# Reshaping a minibinder against a RimI-like acetylase

The surface we are looking at had two main parts: a group of helices rich in aromatic side chains, and neighbouring strands with a proline-bearing loop. It belonged to our target, the ribosomal protein S18 acetylase RimI-like enzyme from Flavobacteriaceae, and an 88-residue minibinder covered it, mainly with its third and fourth helices.

Target sequence: MIELKKVEKRTEFKSIEKLANEILHEVYDPIIPSEHTDYFLAKFQSEKAIENQITNENFVYYLLNFDGKSVGYLGIQILNNKLILSKLYILKSFRGLKIGKTALEFAHKFARKKRFDKIELIVNQKNKNTIDIYLKNGFKIVESIVNSFPNGHSVEDYKMEKLITENY

Starting binder: MSFMEELIEFGAEAIRRFGDEEERREYERLVREVRRRKKGENSYERANLAMEAAETVRRALEERGDEESRREFERLVGLFYAEYLLMR

The predicted pose of the binder on its target:
Amino acid sequence: MIELKKVEKRTEFKSIEKLANEILHEVYDPIIPSEHTDYFLAKFQSEKAIENQITNENFVYYLLNFDGKSVGYLGIQILNNKLILSKLYILKSFRGLKIGKTALEFAHKFARKKRFDKIELIVNQKNKNTIDIYLKNGFKIVESIVNSFPNGHSVEDYKMEKLITENY
Amino acid sequence: MSFMEELIEFGAEAIRRFGDEEERREYERLVREVRRRKKGENSYERANLAMEAAETVRRALEERGDEESRREFERLVGLFYAEYLLMR
Repeated sequence: MIELKKVEKRTEFKSIEKLANEILHEVYDPIIPSEHTDYFLAKFQSEKAIENQITNENFVYYLLNFDGKSVGYLGIQILNNKLILSKLYILKSFRGLKIGKTALEFAHKFARKKRFDKIELIVNQKNKNTIDIYLKNGFKIVESIVNSFPNGHSVEDYKMEKLITENY
Repeated sequence: MSFMEELIEFGAEAIRRFGDEEERREYERLVREVRRRKKGENSYERANLAMEAAETVRRALEERGDEESRREFERLVGLFYAEYLLMR
């Protein structure tokens, strides 16, 4: 059974911090130095950072629970009349169980209830599986974003959007 | 403070020490454009402007910088890169 639990308490901030530590190292350690992942986690996905994002930066976080266990999280940011899907992370061993799809359906219902115009996200172009999931869930690619760093690295992303229509 | 902002502060000092008049003017313009945009709402646009500002710094350091300044620049660029990858 898949449930989303709104994050409101300090213990829940800690749960996200722990999930972020495990998931981001699994995903990013092959790509960047592990200590850079640690620096990011400390600055942006620590308990205190998550609290600040919720309090001051218009974030809403949800734990993704599978059979009562927290196995991932969803971070959305509310900006103007749109919903930014900022974080959708699931523990590797729990991928492929429709948890991501359930989170996207939840975000859609949230945006529709709040009468936002769209859900917007950025995804790395190399992340073919995730892009396919977004396409199958009604997102469209609306922009290619290429950023070239002075260290010689380029990051190629897509901006994707799902328009919220009133289907009564 | 974000790594993007740490790099901007480093770049201001590097441009002061090693930038020519045109590089200083360009750097100041780019940083002003970053500051004009509300944090949190314009993350990718701010990052893009910061990368452009950093390229100005890279050229100044390549041409006139010392080895310690070049090494610190490379370190901060790496941290900004990691931040950008994980902020999406």

All the structures and binding outcomes came from computation, and none was measured. Each mutant was built on and compared with the reference, meaning the best design so far. Substitutions were always in the binder, and the partners I name for them were always in the target.

## Asn42Pro and Met87Tyr

Let's begin with Asn42, a loop residue with no lasting target contact, and Met87 in helix 4, which lay against Phe40 and made a backbone hydrogen bond to Lys87. With proline and tyrosine there, predicted binding was essentially unchanged, so the starting design remained the reference. Tyr87 reached both Phe40 and Phe44 but lost the hydrogen bond, and gains and losses may have cancelled.

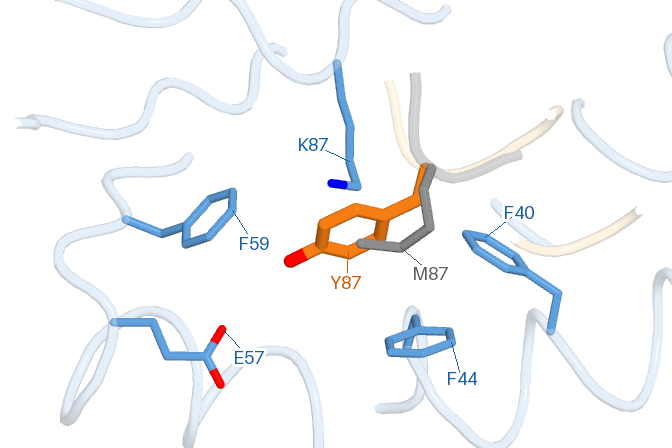
Met87Tyr near target Phe40, Phe44 and Lys87, with the old side chain gray, the new one orange and target residues blue. Here and below, any dashes link polar atoms that lie close in one sampled model; only those that persist from model to model count as bonds in the text.

## Leu79Gln

The binder's Leu79, in helix 4, rested on His36 and Tyr39. Glutamine was predicted to weaken binding. It kept only Tyr39, suggesting that a polar amide covered these rings less well than leucine did.

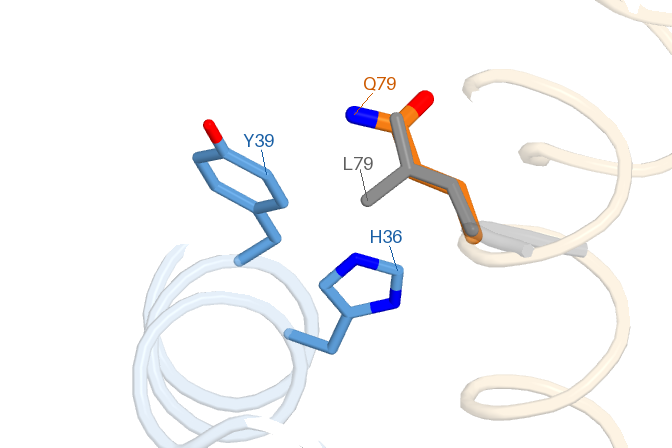
Leu79Gln beside target His36 and Tyr39.

## Glu55Phe and Arg58Lys

In helix 3, Glu55 only grazed Pro150, while Arg58 leaned on it. This mutant scored above the reference and replaced it. Phe55 spread across Ser148, Phe149 and Pro150, and Lys58 kept the proline contact while hydrogen-bonding to its backbone. Either substitution could have helped.

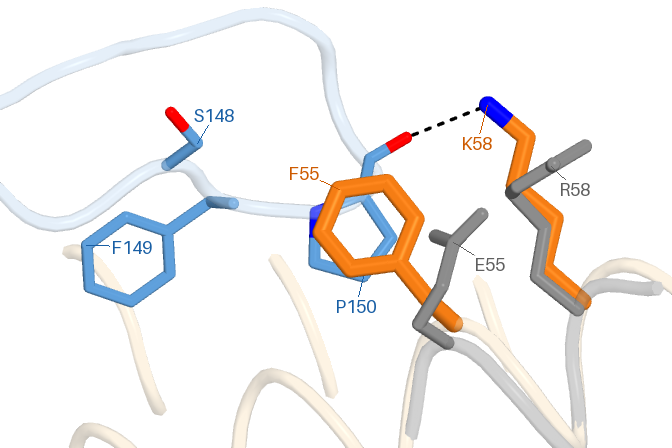
Glu55Phe and Arg58Lys with target Ser148, Phe149 and Pro150.

## Phe55Met

What happened when methionine replaced that ring over Ser148, Phe149 and Pro150? Predicted binding was weaker. Met55 touched only Pro150, and the binder's Lys58 no longer packed there. A broad, flat ring probably fitted this stretch better than a flexible chain.

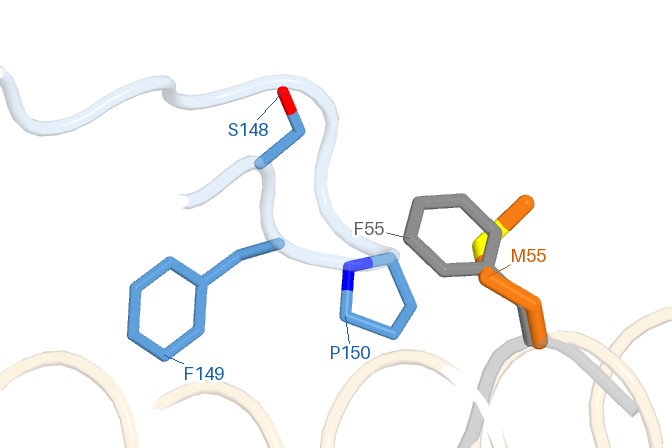
Phe55Met with target Ser148, Phe149 and Pro150.

## Tyr44Gln

Tyr44, early in helix 3, sat against Ile122. Glutamine was predicted to strengthen binding and was carried forward. It touched Ile145 instead, and the binder's Met87 gained Phe44, although backbone hydrogen bonds to Tyr28 and Tyr89 disappeared elsewhere. These mixed changes did not clearly explain the gain.

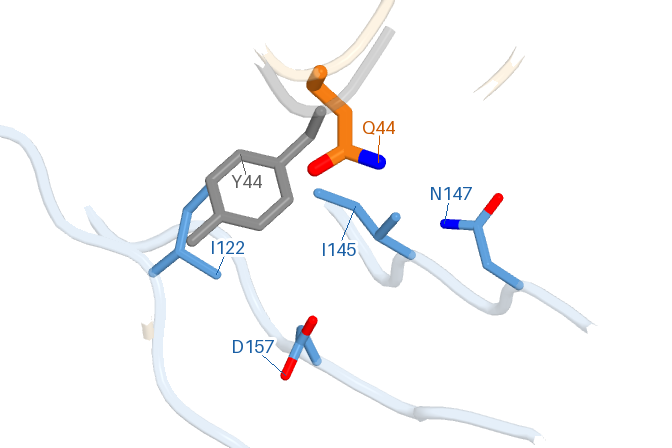
Tyr44Gln near target Ile122 and Ile145.

## Leu79Arg

Back in helix 4, the binder's Leu79 still bridged His36 and Tyr39. The arginine mutant was inferior by the score. It held only His36. Both polar replacements had thus given up one ring, which suggested that leucine's value lay in covering the two together.

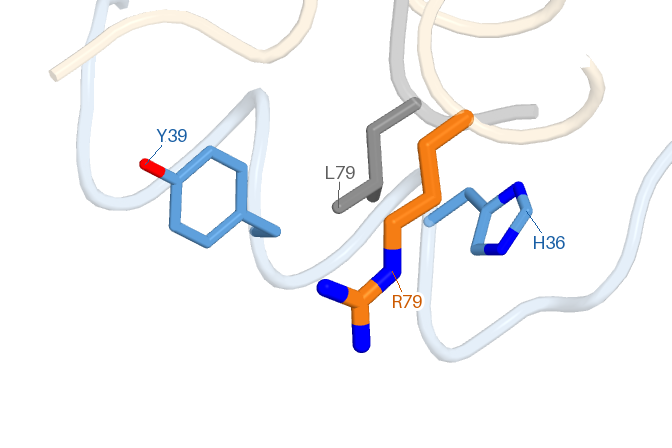
Leu79Arg beside target His36 and Tyr39.

## Phe55Glu and Tyr84Phe

Phe55 covered Ser148 through Pro150, while Tyr84 in helix 4 touched Asn147, Phe149 and Val155 and hydrogen-bonded to Asn147. The double mutant scored below the reference. Glu55 retained only Pro150, and Phe84 kept its packing without the hydrogen bond. Given the methionine result, losing the ring at 55 was a likely cause, though the missing hydroxyl could have contributed.

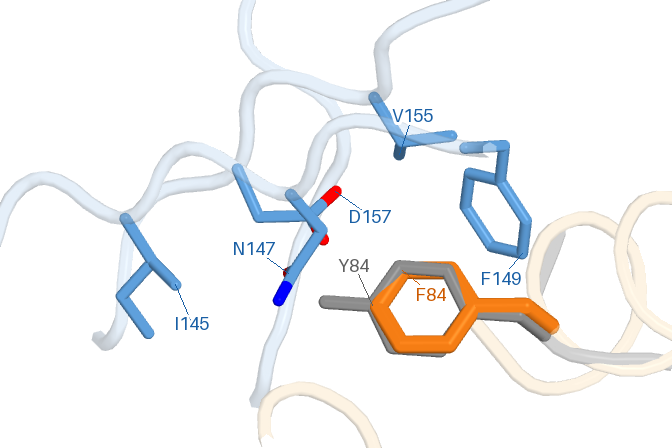
Tyr84Phe among target Asn147, Phe149 and Val155.

## Lys58Arg and Arg88Glu

Lys58 engaged Pro150, and Arg88, at the binder's very end, lay on Ile122 and formed a salt bridge with Asp157. Predicted binding was far weaker after these substitutions. Arg58 preserved the lysine's contacts, but Glu88 left Ile122 and brought a negative charge close to Asp157. Turning attraction into repulsion probably outweighed its new backbone hydrogen bond to Tyr89.

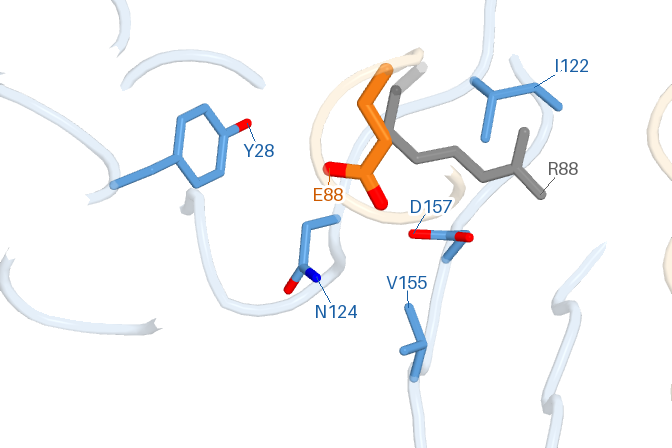
Arg88Glu near target Ile122 and Asp157.

## Met51Tyr

Met51, in the middle of helix 3, nestled against Asn147 and Phe149. Tyrosine scored far below the reference. It touched the same two residues, so the contacts offered no explanation, but a large, rigid ring may have crowded the site.

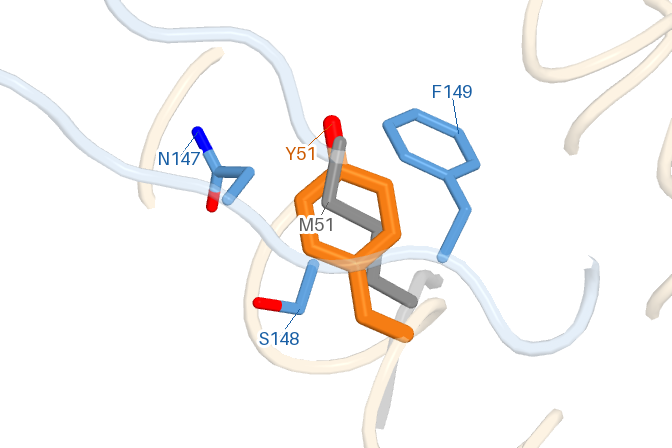
Met51Tyr with target Asn147, Ser148 and Phe149.

## Asn48Gln and Met51Ala

Here Met51, the partner of Asn147 and Phe149, changed along with Asn48, which hydrogen-bonded to Asn147 from one helical turn away. The pair was superior by the score and became the reference. Gln48 lay against Asn147 and hydrogen-bonded to the backbone of Val146, while Ala51 scarcely reached the target. Longer reach at 48 and less bulk at 51 may have worked together, but neither was tested alone.

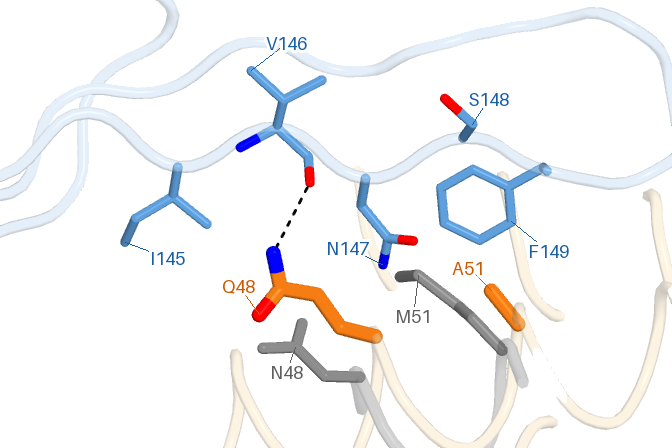
Asn48Gln and Met51Ala along target Val146, Asn147 and Phe149.

## Phe80Leu and Ala82Met

In helix 4, Phe80 met Phe149, and Ala82 met His36. These substitutions were predicted to weaken binding greatly. Leu80 still touched Phe149, whereas Met82 contacted Ile32 and Phe40 instead of His36. Extra bulk at 82 might have disturbed the seating of the helix, though the two effects were not separated.

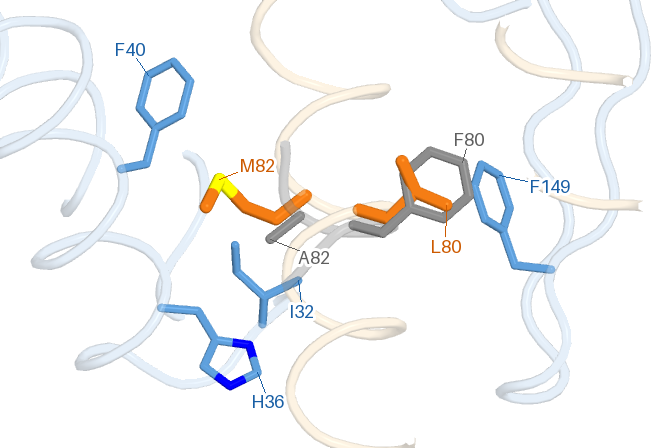
Phe80Leu and Ala82Met with target Ile32, His36, Phe40 and Phe149.

## Met1Pro and Tyr84His

The binder's first residue made a backbone hydrogen bond to Lys43, and Tyr84 now touched Asn147, Phe149 and Val155 without a hydrogen bond. This mutant scored about level with the reference and was not kept. Pro1 preserved the backbone bond, and His84 retained Phe149 and Val155, which apparently sufficed.

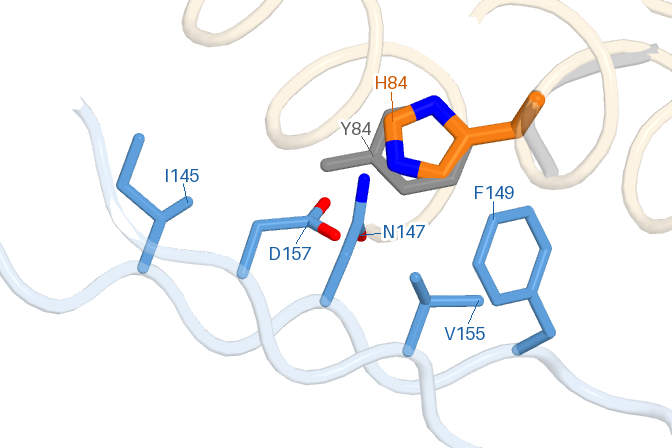
Tyr84His among target Asn147, Phe149 and Val155.

## Phe80Met

Phe80, still resting on Phe149, was next changed on its own. With methionine, predicted binding hardly moved, and the reference stood. Met80 kept that contact, so an aromatic ring seemed unnecessary. That cast suspicion on Ala82Met in the earlier pair, although branched leucine need not behave like methionine.

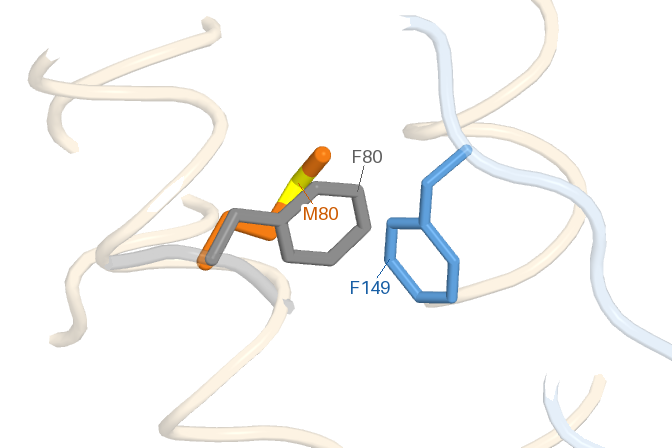
Phe80Met beside target Phe149.

## Leu85Asn and Arg88Val

Leu85, late in helix 4, lay against Tyr28 and Val155, while Arg88 held Ile122 and Asp157. The mutant was inferior by the score. Asn85 traded its packing for a backbone hydrogen bond to Tyr28, and Val88 kept only Ile122. Lost hydrophobic contact and the lost salt bridge were both plausible costs.

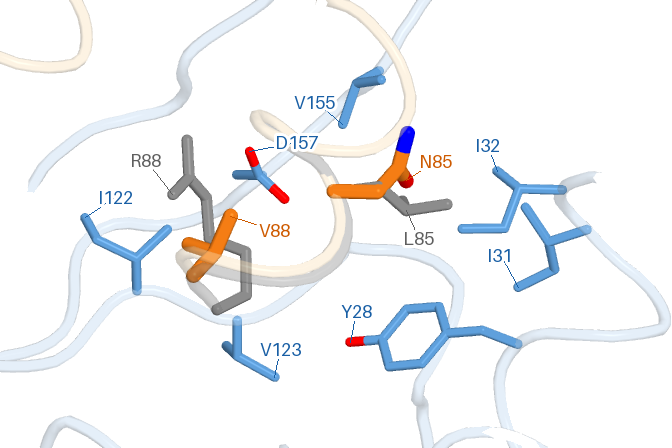
Leu85Asn and Arg88Val with target Tyr28, Ile122, Val155 and Asp157.

## Tyr84Val

Now consider valine in place of Tyr84, whose ring spanned Asn147, Phe149 and Val155. Predicted binding was much the same, and tyrosine stayed. Like histidine, valine held Phe149 and Val155, suggesting that those were the useful contacts at this position.

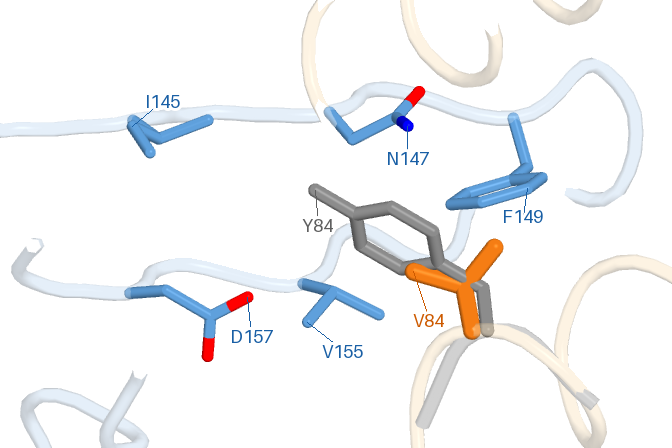
Tyr84Val among target Asn147, Phe149 and Val155.

## Phe3Trp and Glu83Arg

Phe3 in helix 1 touched Tyr39 and Lys43, and Glu83 in helix 4 touched Phe44. This mutant scored below the reference. Both new side chains contacted Phe44, and the target's Lys43 lost its contact with position 3, its hydrogen bond with binder Met1 and its salt bridge with binder Glu6. The larger ring may have displaced helix 1, or the added positive charge may have been unwelcome near that lysine.

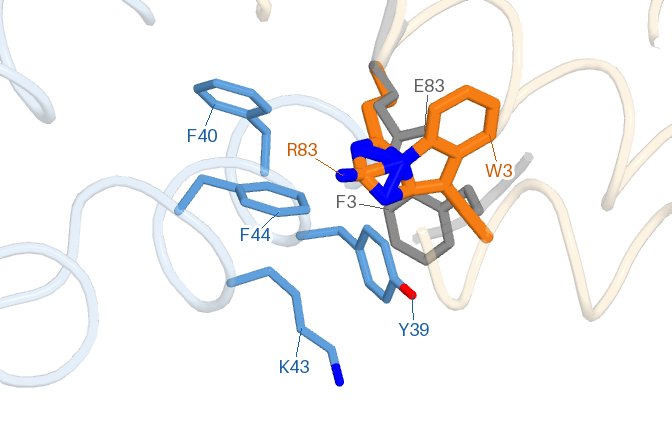
Phe3Trp and Glu83Arg with target Tyr39, Lys43 and Phe44.

## Lys58Arg

Lys58 rested on Pro150 and hydrogen-bonded to its backbone. Arginine alone left predicted binding about unchanged, so lysine remained. It made the same contacts. Looking back, this pointed to Glu55Phe and Arg88Glu as the likely drivers in the pairs that had included position 58.

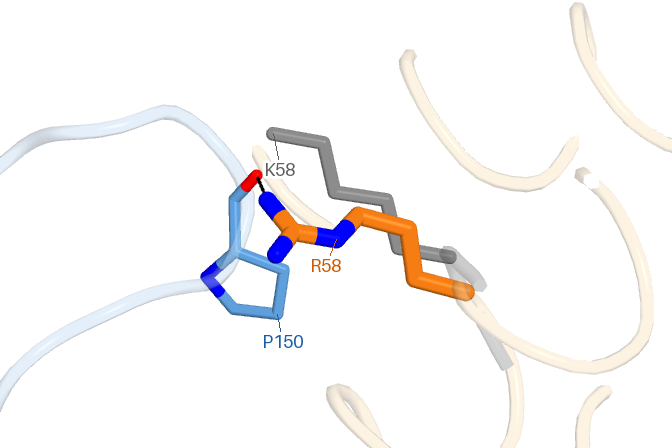
Lys58Arg beside target Pro150.

## Tyr44Gln, Asn48Gln, Met51Ala, Glu55Phe and Arg58Lys together

The best design overall carried these five substitutions. It scored far above the start, and its interface was predicted with confidence.

Final binder: MSFMEELIEFGAEAIRRFGDEEERREYERLVREVRRRKKGENSQERAQLAAEAAFTVKRALEERGDEESRREFERLVGLFYAEYLLMR

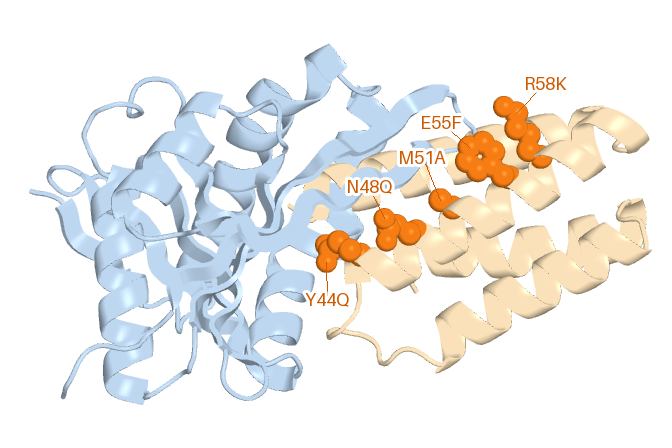
The whole final complex, with the target pale blue, the binder pale orange and side chains that differ from the start as orange spheres.

So what did this target want? Around its Phe149 and Pro150, the predictions favored phenylalanine at binder position 55, with either lysine or arginine at 58. Along its strands, they favored glutamine at 44, glutamine at 48 paired with alanine at 51, and a positive arginine at 88 facing Asp157. Against its helices, they favored leucine at 79.

The binder's Phe3, Tyr81, Leu85, Leu86 and Met87 supplied further hydrophobic contact, though none was varied alone. Position 80 tolerated methionine, and 84 tolerated histidine or valine.

The predictions argued against polar residues at 79, tyrosine at 51, losing the ring at 55 and, most probably, negative charge at 88. Less certainly, since the evidence came from paired substitutions, they favored keeping 82 small, keeping 85 hydrophobic and leaving the contacts around the target's Lys43 intact.